The target is a HEAT repeat domain-containing protein from unclassified Spirochaetota, and the sequence used may be a single domain of it.

Target sequence: MERNMKKFFIAIMSVMLMSTLLYSADKSAKQYIADLDPAKDEAVIVAAADWCGKEKEKGAISSLTALCTDSREAVRLHAVMALGYIGKEDAVDALNKRLLTDESAEVRYAAVLATVRIGSKKSLEAWKEAKEKENDPFIKDFLVKMEEKARGK

Starting nanobody, numbered sequentially along the chain rather than by an antibody scheme: EVQLLESGGGLVQPGGSLRLSCAASGRTDGIWRMGWFRQAPGKGREFVATINLLGDNTYYGDSVKGRFTISRDNSKNTAYLQMNSLRAEDTAVYYCAAARFGIDDVYDPSEYNYWGQGTQVTVSS

Computed backbone of the complex, before any changes:
């Protein structure tokens, strides 16, 4: 009796732990994508963007792209970073616009890095234009080096 | 032209480790990405791992995630594949591959421009 109860509890705890891990993983992905909502607090959005980037969550691309034009610099920055880590060409037009036009040098640099990580030919024209108009000497130097490397020089 | 030379393959027991190296030579300044694919007898070429030129963005095949680690040393134009917890199903010829700028799908072997000759990895007791 006592030994059978211990085996029974161990089996139940094992099943509950397995179910919790699986449920938590599925709910976590859906919840993080749902948190990519501009109506939410900045910290919530940033944490969700970072998770989606690390996990390379392709289901987040559309929401992250919309967040690239959020009024909050930290939201734009982390959305841009996440899109670069996900690494899909679908994001490239939005990233090219950020590297050319964002008022924040941090966001412009993050967008350049994101386009380098993706490596789409669609960014060559954007890099050429950004090289001409970019005033930050570190960003400009990086664009020069990346454009040269992309053209096989 | 770019030449890729793999090394570090061999025979190892299950649970063991190997480290593969891929040295790139020739006109390497246009390499944007380096990766590893493998082919077991009677099977298609399977994606293993890939790393970008900055070394800061990596992708892994599902069957190797958590066991294999790709890295690179740009000063040596060399990519590495650390393979831990090896299993019999890891037995294959491992090919180094490199891609120029403009790759759309890092998992697709047709996107890679340069290939090594392959190195055999055999996991057997």
């Amino acid at each position: 009796m006592e030994r059978n109860m211990k085996k029974f509890f161990i089996a139940i705890m094992s099943v509950m732990l397995m179910s919790t891990l699986l449920y938590s993983a599925d709910k976590s992905a859906k919840q993080y994508i749902a948190d990519l909502d501009p109506a939410k607090d900045e910290a919530v959005i940033v944490a969700a963007a970072d998770w989606c980037g690390k996990e390379k969550e392709k289901g987040a691309i559309s929401s992250l792209t919309a967040l690239c034009t959020d009024s909050r610099e930290a939201v734009r920055l982390h959305a841009v970073m996440a899109l670069g880590y996900i690494g899909k060409e679908d994001a490239v037009d939005a990233l090219n616009k950020r590297l050319l036009t964002d008022e924040s040098a941090e966001v412009r640099y993050a967008a350049v890095l994101a386009t380098v990580r993706i490596g789409s030919k669609k960014s060559l024209e954007a890099w050429k234009e950004a090289k001409e108009k970019e005033n930050d000497p570190f960003i400009k130097d990086f664009l020069v080096k990346m454009e040269e490397k992309a053209r096989g020089k | 032209e770019v030449q890729l030379l793999e090394s570090g393959g061999g025979l190892v027991q299950p649970g063991g480790s190997l480290r593969l190296s891929c040295a790139a030579s020739g006109r390497t300044d246009g390499i944007w990405r380096m990766g590893w694919f493998r082919q077991a007898p009677g099977k298609g070429r399977e994606f293993v791992a890939t790393i970008n030129l900055l070394g800061d963005n990596t992708y892994y095949g599902d069957s190797v995630k958590g066991r294999f680690t790709i890295s690179r040393d740009n000063s040596k134009n060399t990519a590495y594949l650390q393979m831990n917890s090896l299993r019999a199903e890891d037995t294959a010829v491992y090919y180094c591959a490199a891609a120029r700028f403009g790759i759309d799908d890092v998992y697709d072997p047709s996107e890679y421009n340069y290939w090594g000759q392959g190195t055999q990895v055999t996991v057997s007791s």

Every structure and every change in binding described here was predicted by a computational model, and none was measured.

The first trial made the swaps R33W/N52D. In the starting design, binder Arg33 in CDR1 and Asn52 in CDR2 each just grazed the target's Arg117. The variant ranked far lower, and the starting sequence remained the working design. The model could not place the variant on the target with confidence, so there were no new contacts to inspect. The faint original contacts did not explain so large a drop, and neither swap could be blamed individually.

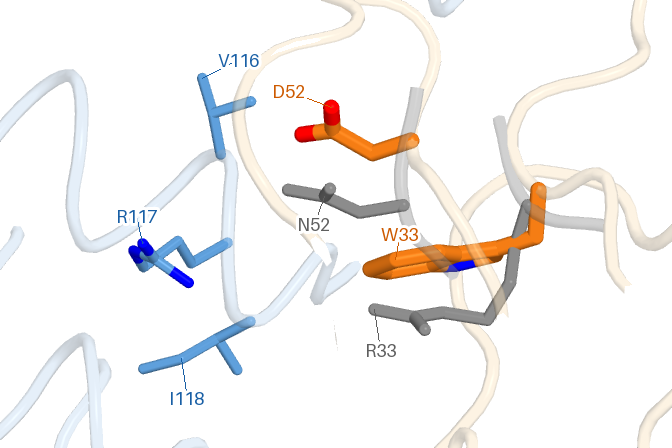
R33W/N52D near target Val116, Arg117 and Ile118, with old side chains in gray, new ones in orange and target residues in blue. Here and below, any dashes link polar atoms that lie close in one sampled model; the discussion ignores those that don't recur across predictions.

Trial 2 tested G102I in CDR3. The binder's Gly102 formed a backbone-to-backbone hydrogen bond with Gly119, in a loop of the target. With isoleucine there, the design ranked far lower and had no reliable bound arrangement, so glycine stayed. Glycine lets two backbones approach closely and can adopt angles that other residues find costly. A bulky, branched side chain probably interfered with the approach or the loop shape that this bond required.

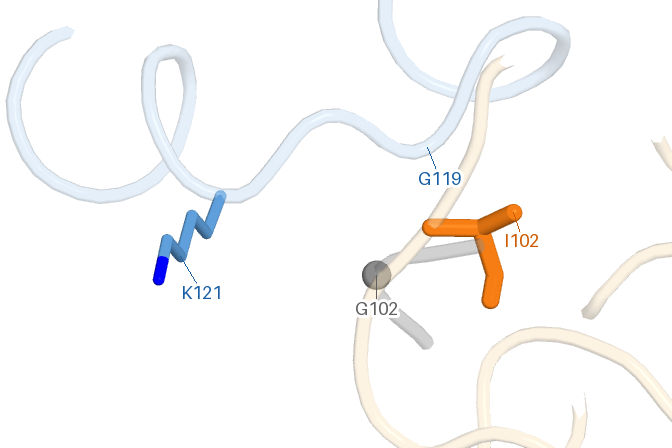
G102I beside target Gly119 and Lys121.

In trial 3, D104R reversed a charge in CDR3, where binder Asp104 lay close to the target's Glu89, another negative residue. The ranking was essentially unchanged, and the swap was not kept. Arg104 did form a salt bridge with Glu89, and binder Leu54 gained contact with target Phe142. Turning an apparent repulsion into an attraction may have counted for little because water can screen charges on a surface loop, and fixing a long, flexible side chain in place has its own cost.

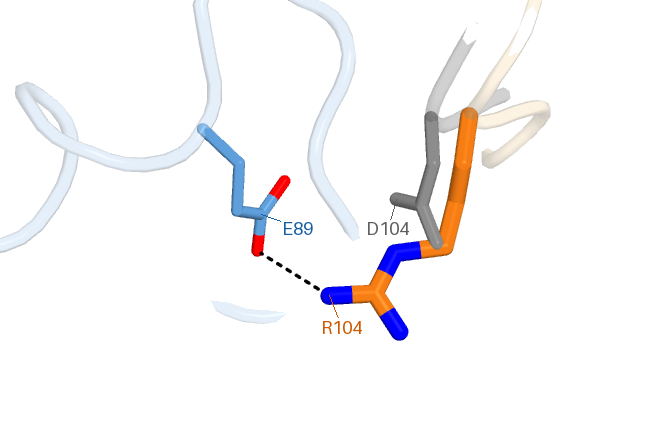
D104R and target Glu89.

Trial 4 changed two aromatic residues with W32H/F101Y. Binder Trp32 in CDR1 hydrogen-bonded to the backbone of target Val116 and rested against Val116, Gly119, Trp127, Lys149 and Ala150. Binder Phe101 in CDR3 lay against the target's Gly119, Ser120, Lys121, Leu124, Trp127 and Ala150. This pair of swaps ranked far lower and was dropped. No dependable complex emerged. Histidine offers less nonpolar surface than tryptophan, and tyrosine adds a polar hydroxyl, so either could have disturbed the patch that the original rings shared.

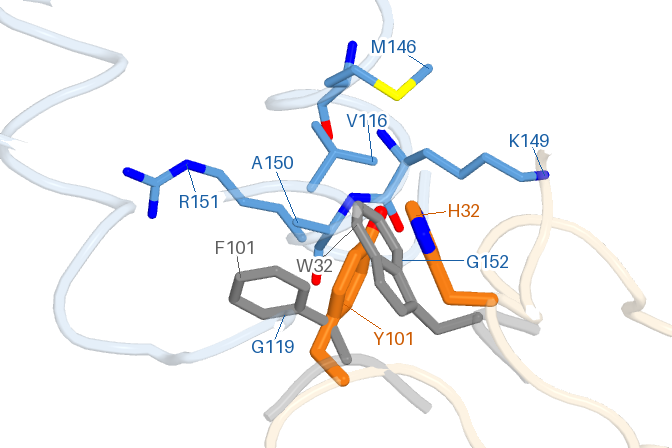
W32H/F101Y laid onto the earlier design's pose, with target residues including Val116, Gly119, Lys149 and Ala150.

N57R followed in trial 5, at a CDR2 position where the binder's asparagine leaned on target Arg117. The result ranked far lower, leaving the working design as it was. The model found no convincing way to dock it. A likely reason was that the swap brought a long, positive side chain into a region already occupied by the target's positive Arg117 and Lys56.

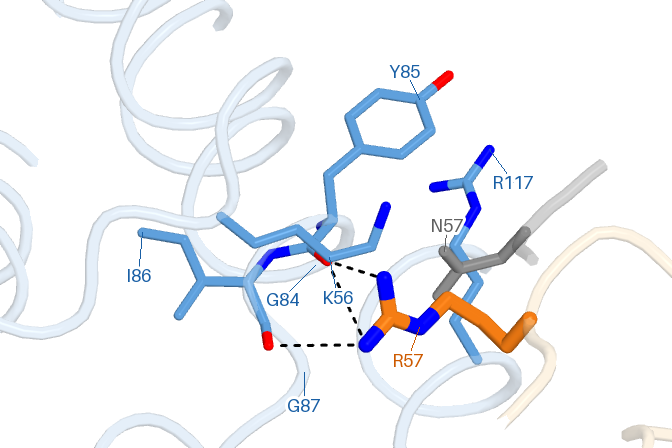
N57R among target Lys56, Tyr85, Arg117 and their neighbors.

Trial 6 combined R33W/I103V. Binder Arg33 had only a glancing contact with target Arg117, and Ile103 in CDR3 lightly brushed target Ile118 and Gly119. The combination ranked far higher and became the working design. Trp33 sat at the fringe of Arg117 and Ile118, Val103 kept the light contacts of the isoleucine, and binder Asp29 lost a backbone hydrogen bond to target Lys149. These small changes did not account for the gain. Removing a positive charge near Arg117 may have helped, as may a smaller side chain at 103. However, R33W had also been part of the much lower-ranked first variant, so any benefit depended on its context, and neither swap could take the credit alone.

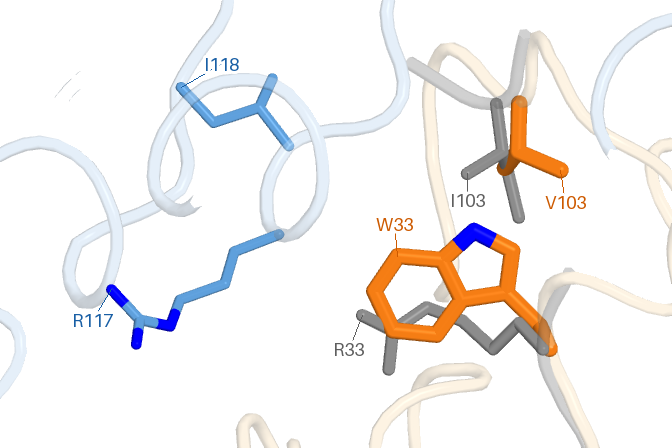
R33W/I103V with target Arg117 and Ile118.

In trial 7, G30L/L54F enlarged two binder residues. Gly30 in CDR1 was just within reach of target Lys149, while Leu54 in CDR2 sat against target Val116. The design ranked lower, and both swaps were set aside. Leu30 reached the target's Gly152, and Phe54 spread over Leu113, Val116 and Phe142. Elsewhere, binder Asp29 regained its bond to Lys149 and binder Leu53 met Val116, but binder Asn57 lost its packing against Arg117. The added bulk may have shifted CDR2, or losing glycine may have strained CDR1. In either case, broader contact did not mean stronger predicted binding.

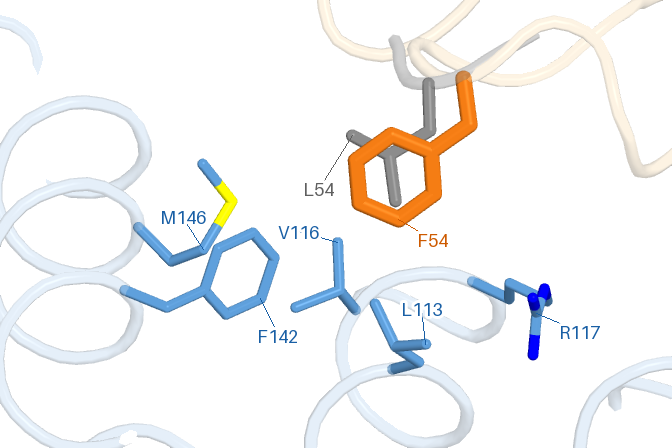
L54F with target Leu113, Val116, Arg117, Phe142 and Met146.

Trial 8 paired N52W/F101L. The binder's Asn52 skimmed target Arg117, and Phe101 occupied the patch running from target Gly119 through Leu124 to Trp127 and Ala150. Ranking far lower, the variant was discarded. Its position on the target was too uncertain to yield contacts. Tryptophan may have been too large for position 52, and leucine, though nonpolar, may have been a poor substitute for a flat ring at 101. The trial could not separate these possibilities.

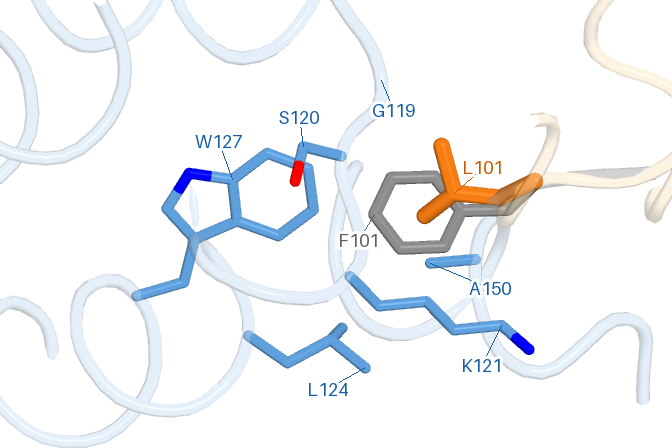
F101L laid onto the earlier design's pose, with target Gly119, Ser120, Lys121, Leu124, Trp127 and Ala150.

The swaps in trial 9 were N57S/R100F. In the working design, binder Asn57 hydrogen-bonded to target Lys56 and lay against Tyr85 and Arg117, while Arg100 in CDR3 made marginal contact with target Gly152. This version ranked lower and was not carried forward. Ser57 retained only the Arg117 contact, and Phe100 found no consistent partner on the target. Serine was probably too short to do the work of asparagine, which would fit a preference for a medium-sized, neutral polar residue here. An unpartnered hydrophobic ring at 100 could also have contributed.

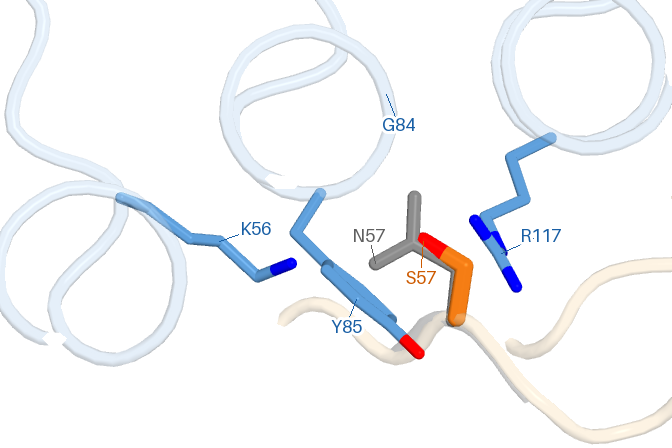
N57S with target Lys56, Gly84, Tyr85 and Arg117.

Trial 10 made two CDR2 swaps, N52D/T58P. Binder Asn52 was still at the edge of target Arg117, and the backbone of Thr58 hydrogen-bonded to target Lys56. The pair ranked higher, and both entered the working design. Asp52 settled against Arg117, though without a salt bridge, and binder Leu54 extended its contacts to target Leu113 and Arg117. Pro58 gave up the hydrogen bond and only brushed Lys56. Proline may have held CDR2 in a shape that seated Leu54 better, and a negative charge may have suited the Arg117 surroundings, but neither swap was isolated. Trp33 and Asp52, the pair from the first trial, were now tolerated together in a background containing Val103 and Pro58.

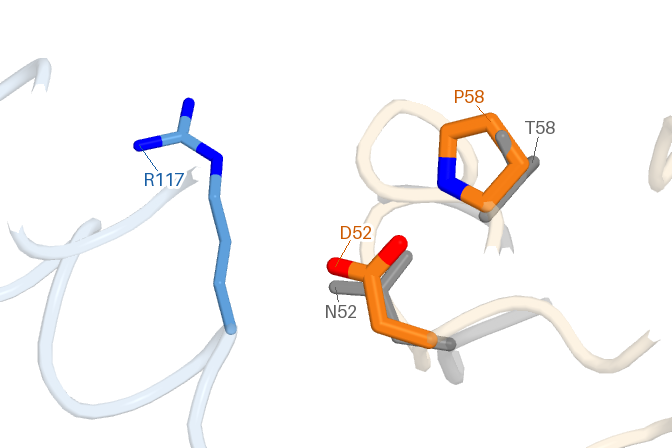
N52D/T58P with target Arg117.

Trial 11 revisited those binder positions with D52M/P58T, replacing the aspartate that rested on target Arg117 and the proline that grazed target Lys56. It ranked lower, so Asp52 and Pro58 stayed. Met52 touched both Val116 and Arg117 on the target, and Thr58 restored the backbone bond to Lys56, but binder Leu54 lost Leu113 and Arg117. Across this trial and the previous one, the ranking followed the seating of Leu54 rather than the hydrogen bond at 58. Losing the proline or crowding position 52 could each have unsettled the loop.

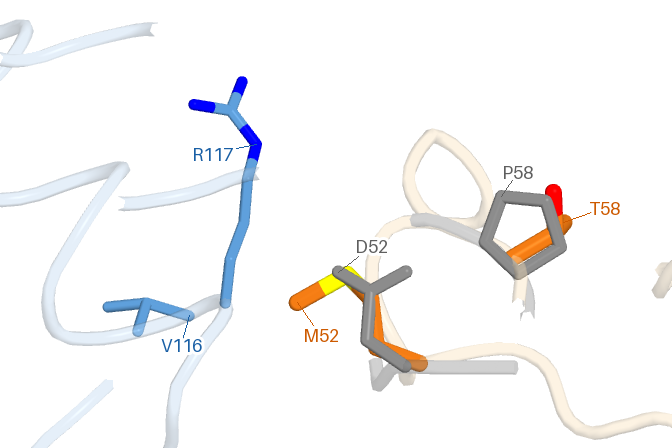
D52M/P58T with target Val116 and Arg117.

Trial 12 examined F101Y by itself. Binder Phe101 was then nestled against target Gly119, Ser120, Lys121, Trp127 and Ala150. Adding the hydroxyl made the design rank far lower, and phenylalanine was retained. Tyr101 kept the same neighbors and even hydrogen-bonded to the backbone of Ser120, while binder Leu53 picked up target Lys149. The contacts therefore did not explain the drop. Possibly the hydroxyl crowded a snug site, or shedding its water cost more than the new bond repaid. This swap could have been enough to cause the drop in trial 4, which left the effect of W32H unknown.

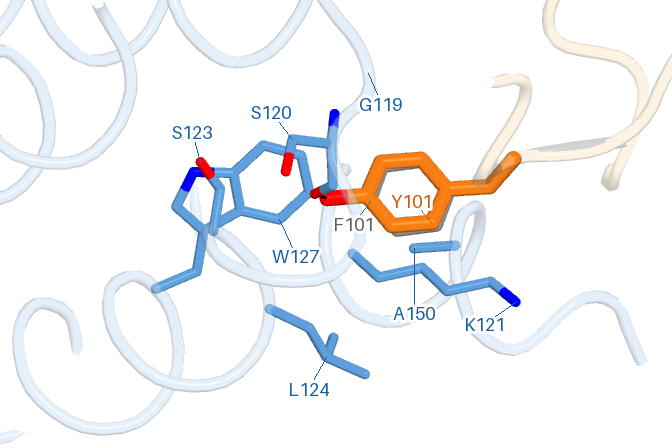
F101Y with target residues including Gly119, Ser120, Lys121, Trp127 and Ala150.

In trial 13, F101R/V103G replaced the same binder ring, in its site between target Gly119 and Trp127, along with the valine that lightly touched Gly119. The outcome was a far lower ranking, and neither swap was adopted. The model gave no trustworthy binding geometry. Arginine would have put a positive charge into a largely nonpolar site beside target Lys121, and a glycine next to binder Gly102 may have made CDR3 too flexible.

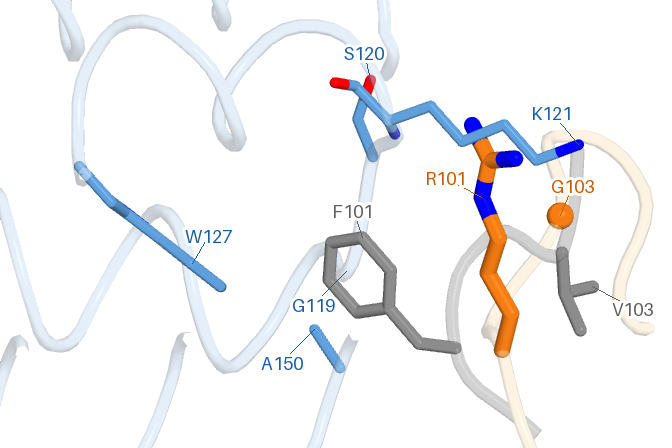
F101R/V103G laid onto the earlier design's pose, with target Gly119, Ser120, Lys121, Trp127 and Ala150.

Trial 14 tested L54E, where the binder's leucine covered Leu113, Val116 and Arg117 on a target helix. The glutamate variant ranked far lower and was left behind. It could not be docked with any certainty. Although Arg117 offered a possible charge partner, the rest of this surface was hydrophobic, and covering it with a carboxylate in place of leucine was probably too costly.

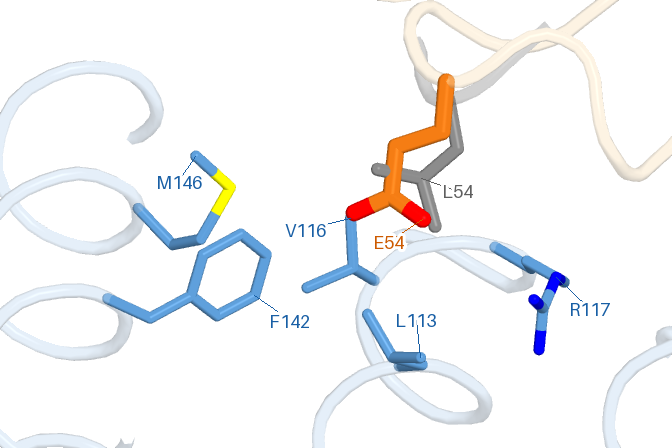
L54E laid onto the earlier design's pose, with target Leu113, Val116, Arg117, Phe142 and Met146.

In trial 15, D52G removed the binder side chain that lay against target Arg117. The design ranked higher, and the swap was kept. Gly52 had no lasting contact with the target, while its neighbor Leu53 gained contact with target Lys149. Because this swap was made alone, it showed that the aspartate's charge and contact were dispensable. Glycine may have given CDR2 the room or backbone freedom to settle, which would also fit the lower rankings of the variants containing methionine or tryptophan here.

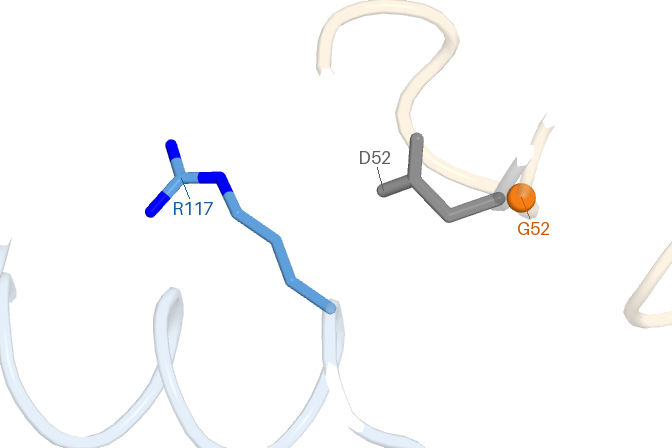
D52G near target Arg117.

This working design was the best overall. It carried R33W/N52G/T58P/I103V relative to the start, ranked far higher than the starting nanobody and had a confidently predicted interface.

Final sequence: EVQLLESGGGLVQPGGSLRLSCAASGRTDGIWWMGWFRQAPGKGREFVATIGLLGDNPYYGDSVKGRFTISRDNSKNTAYLQMNSLRAEDTAVYYCAAARFGVDDVYDPSEYNYWGQGTQVTVSS

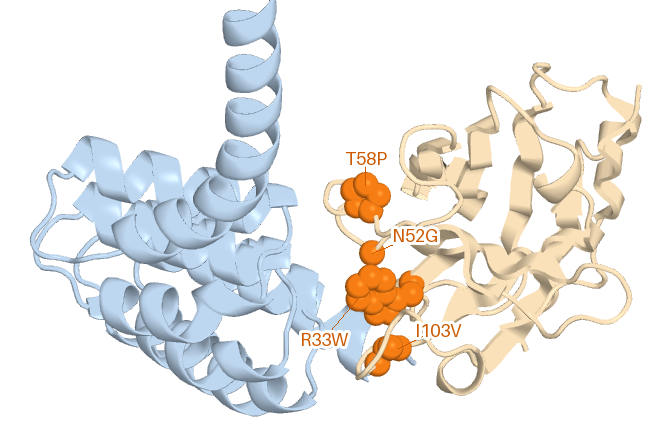
The whole final complex, with the target in pale blue, the binder in pale orange and side chains that differ from the start as orange spheres.

The predictions favor a binder that covers the target surface around Val116, Gly119, Trp127 and Ala150 with well-fitted nonpolar groups. On the binder, that means phenylalanine at 101, where even tyrosine was heavily penalized, and glycine at 102 for the backbone bond to target Gly119. Leucine is favored at 54, against target Leu113, Val116 and Arg117. Binder Trp32, bonded to the backbone of target Val116, and Leu53, against target Met146 and Lys149, complete this surface, though neither was changed alone. Along the polar edge, the modelled interface keeps neutral Asn57 against target Lys56 and Tyr85, and an untested salt bridge from binder Asp56 to target Arg117.

The predicted gains came from binder positions that hardly touched the target in the end: glycine at 52, proline at 58, and tryptophan at 33 together with valine at 103. Only the glycine's benefit was isolated. The predictions argue against polar or charged replacements at 54 and 101, a positive charge at 57, bulk at 102 and probably bulk at 52. They also give little reason to pursue an extra contact for its own sake, since a new salt bridge at 104 left the ranking level, and added hydrogen bonds or broader packing repeatedly came with weaker predicted binding.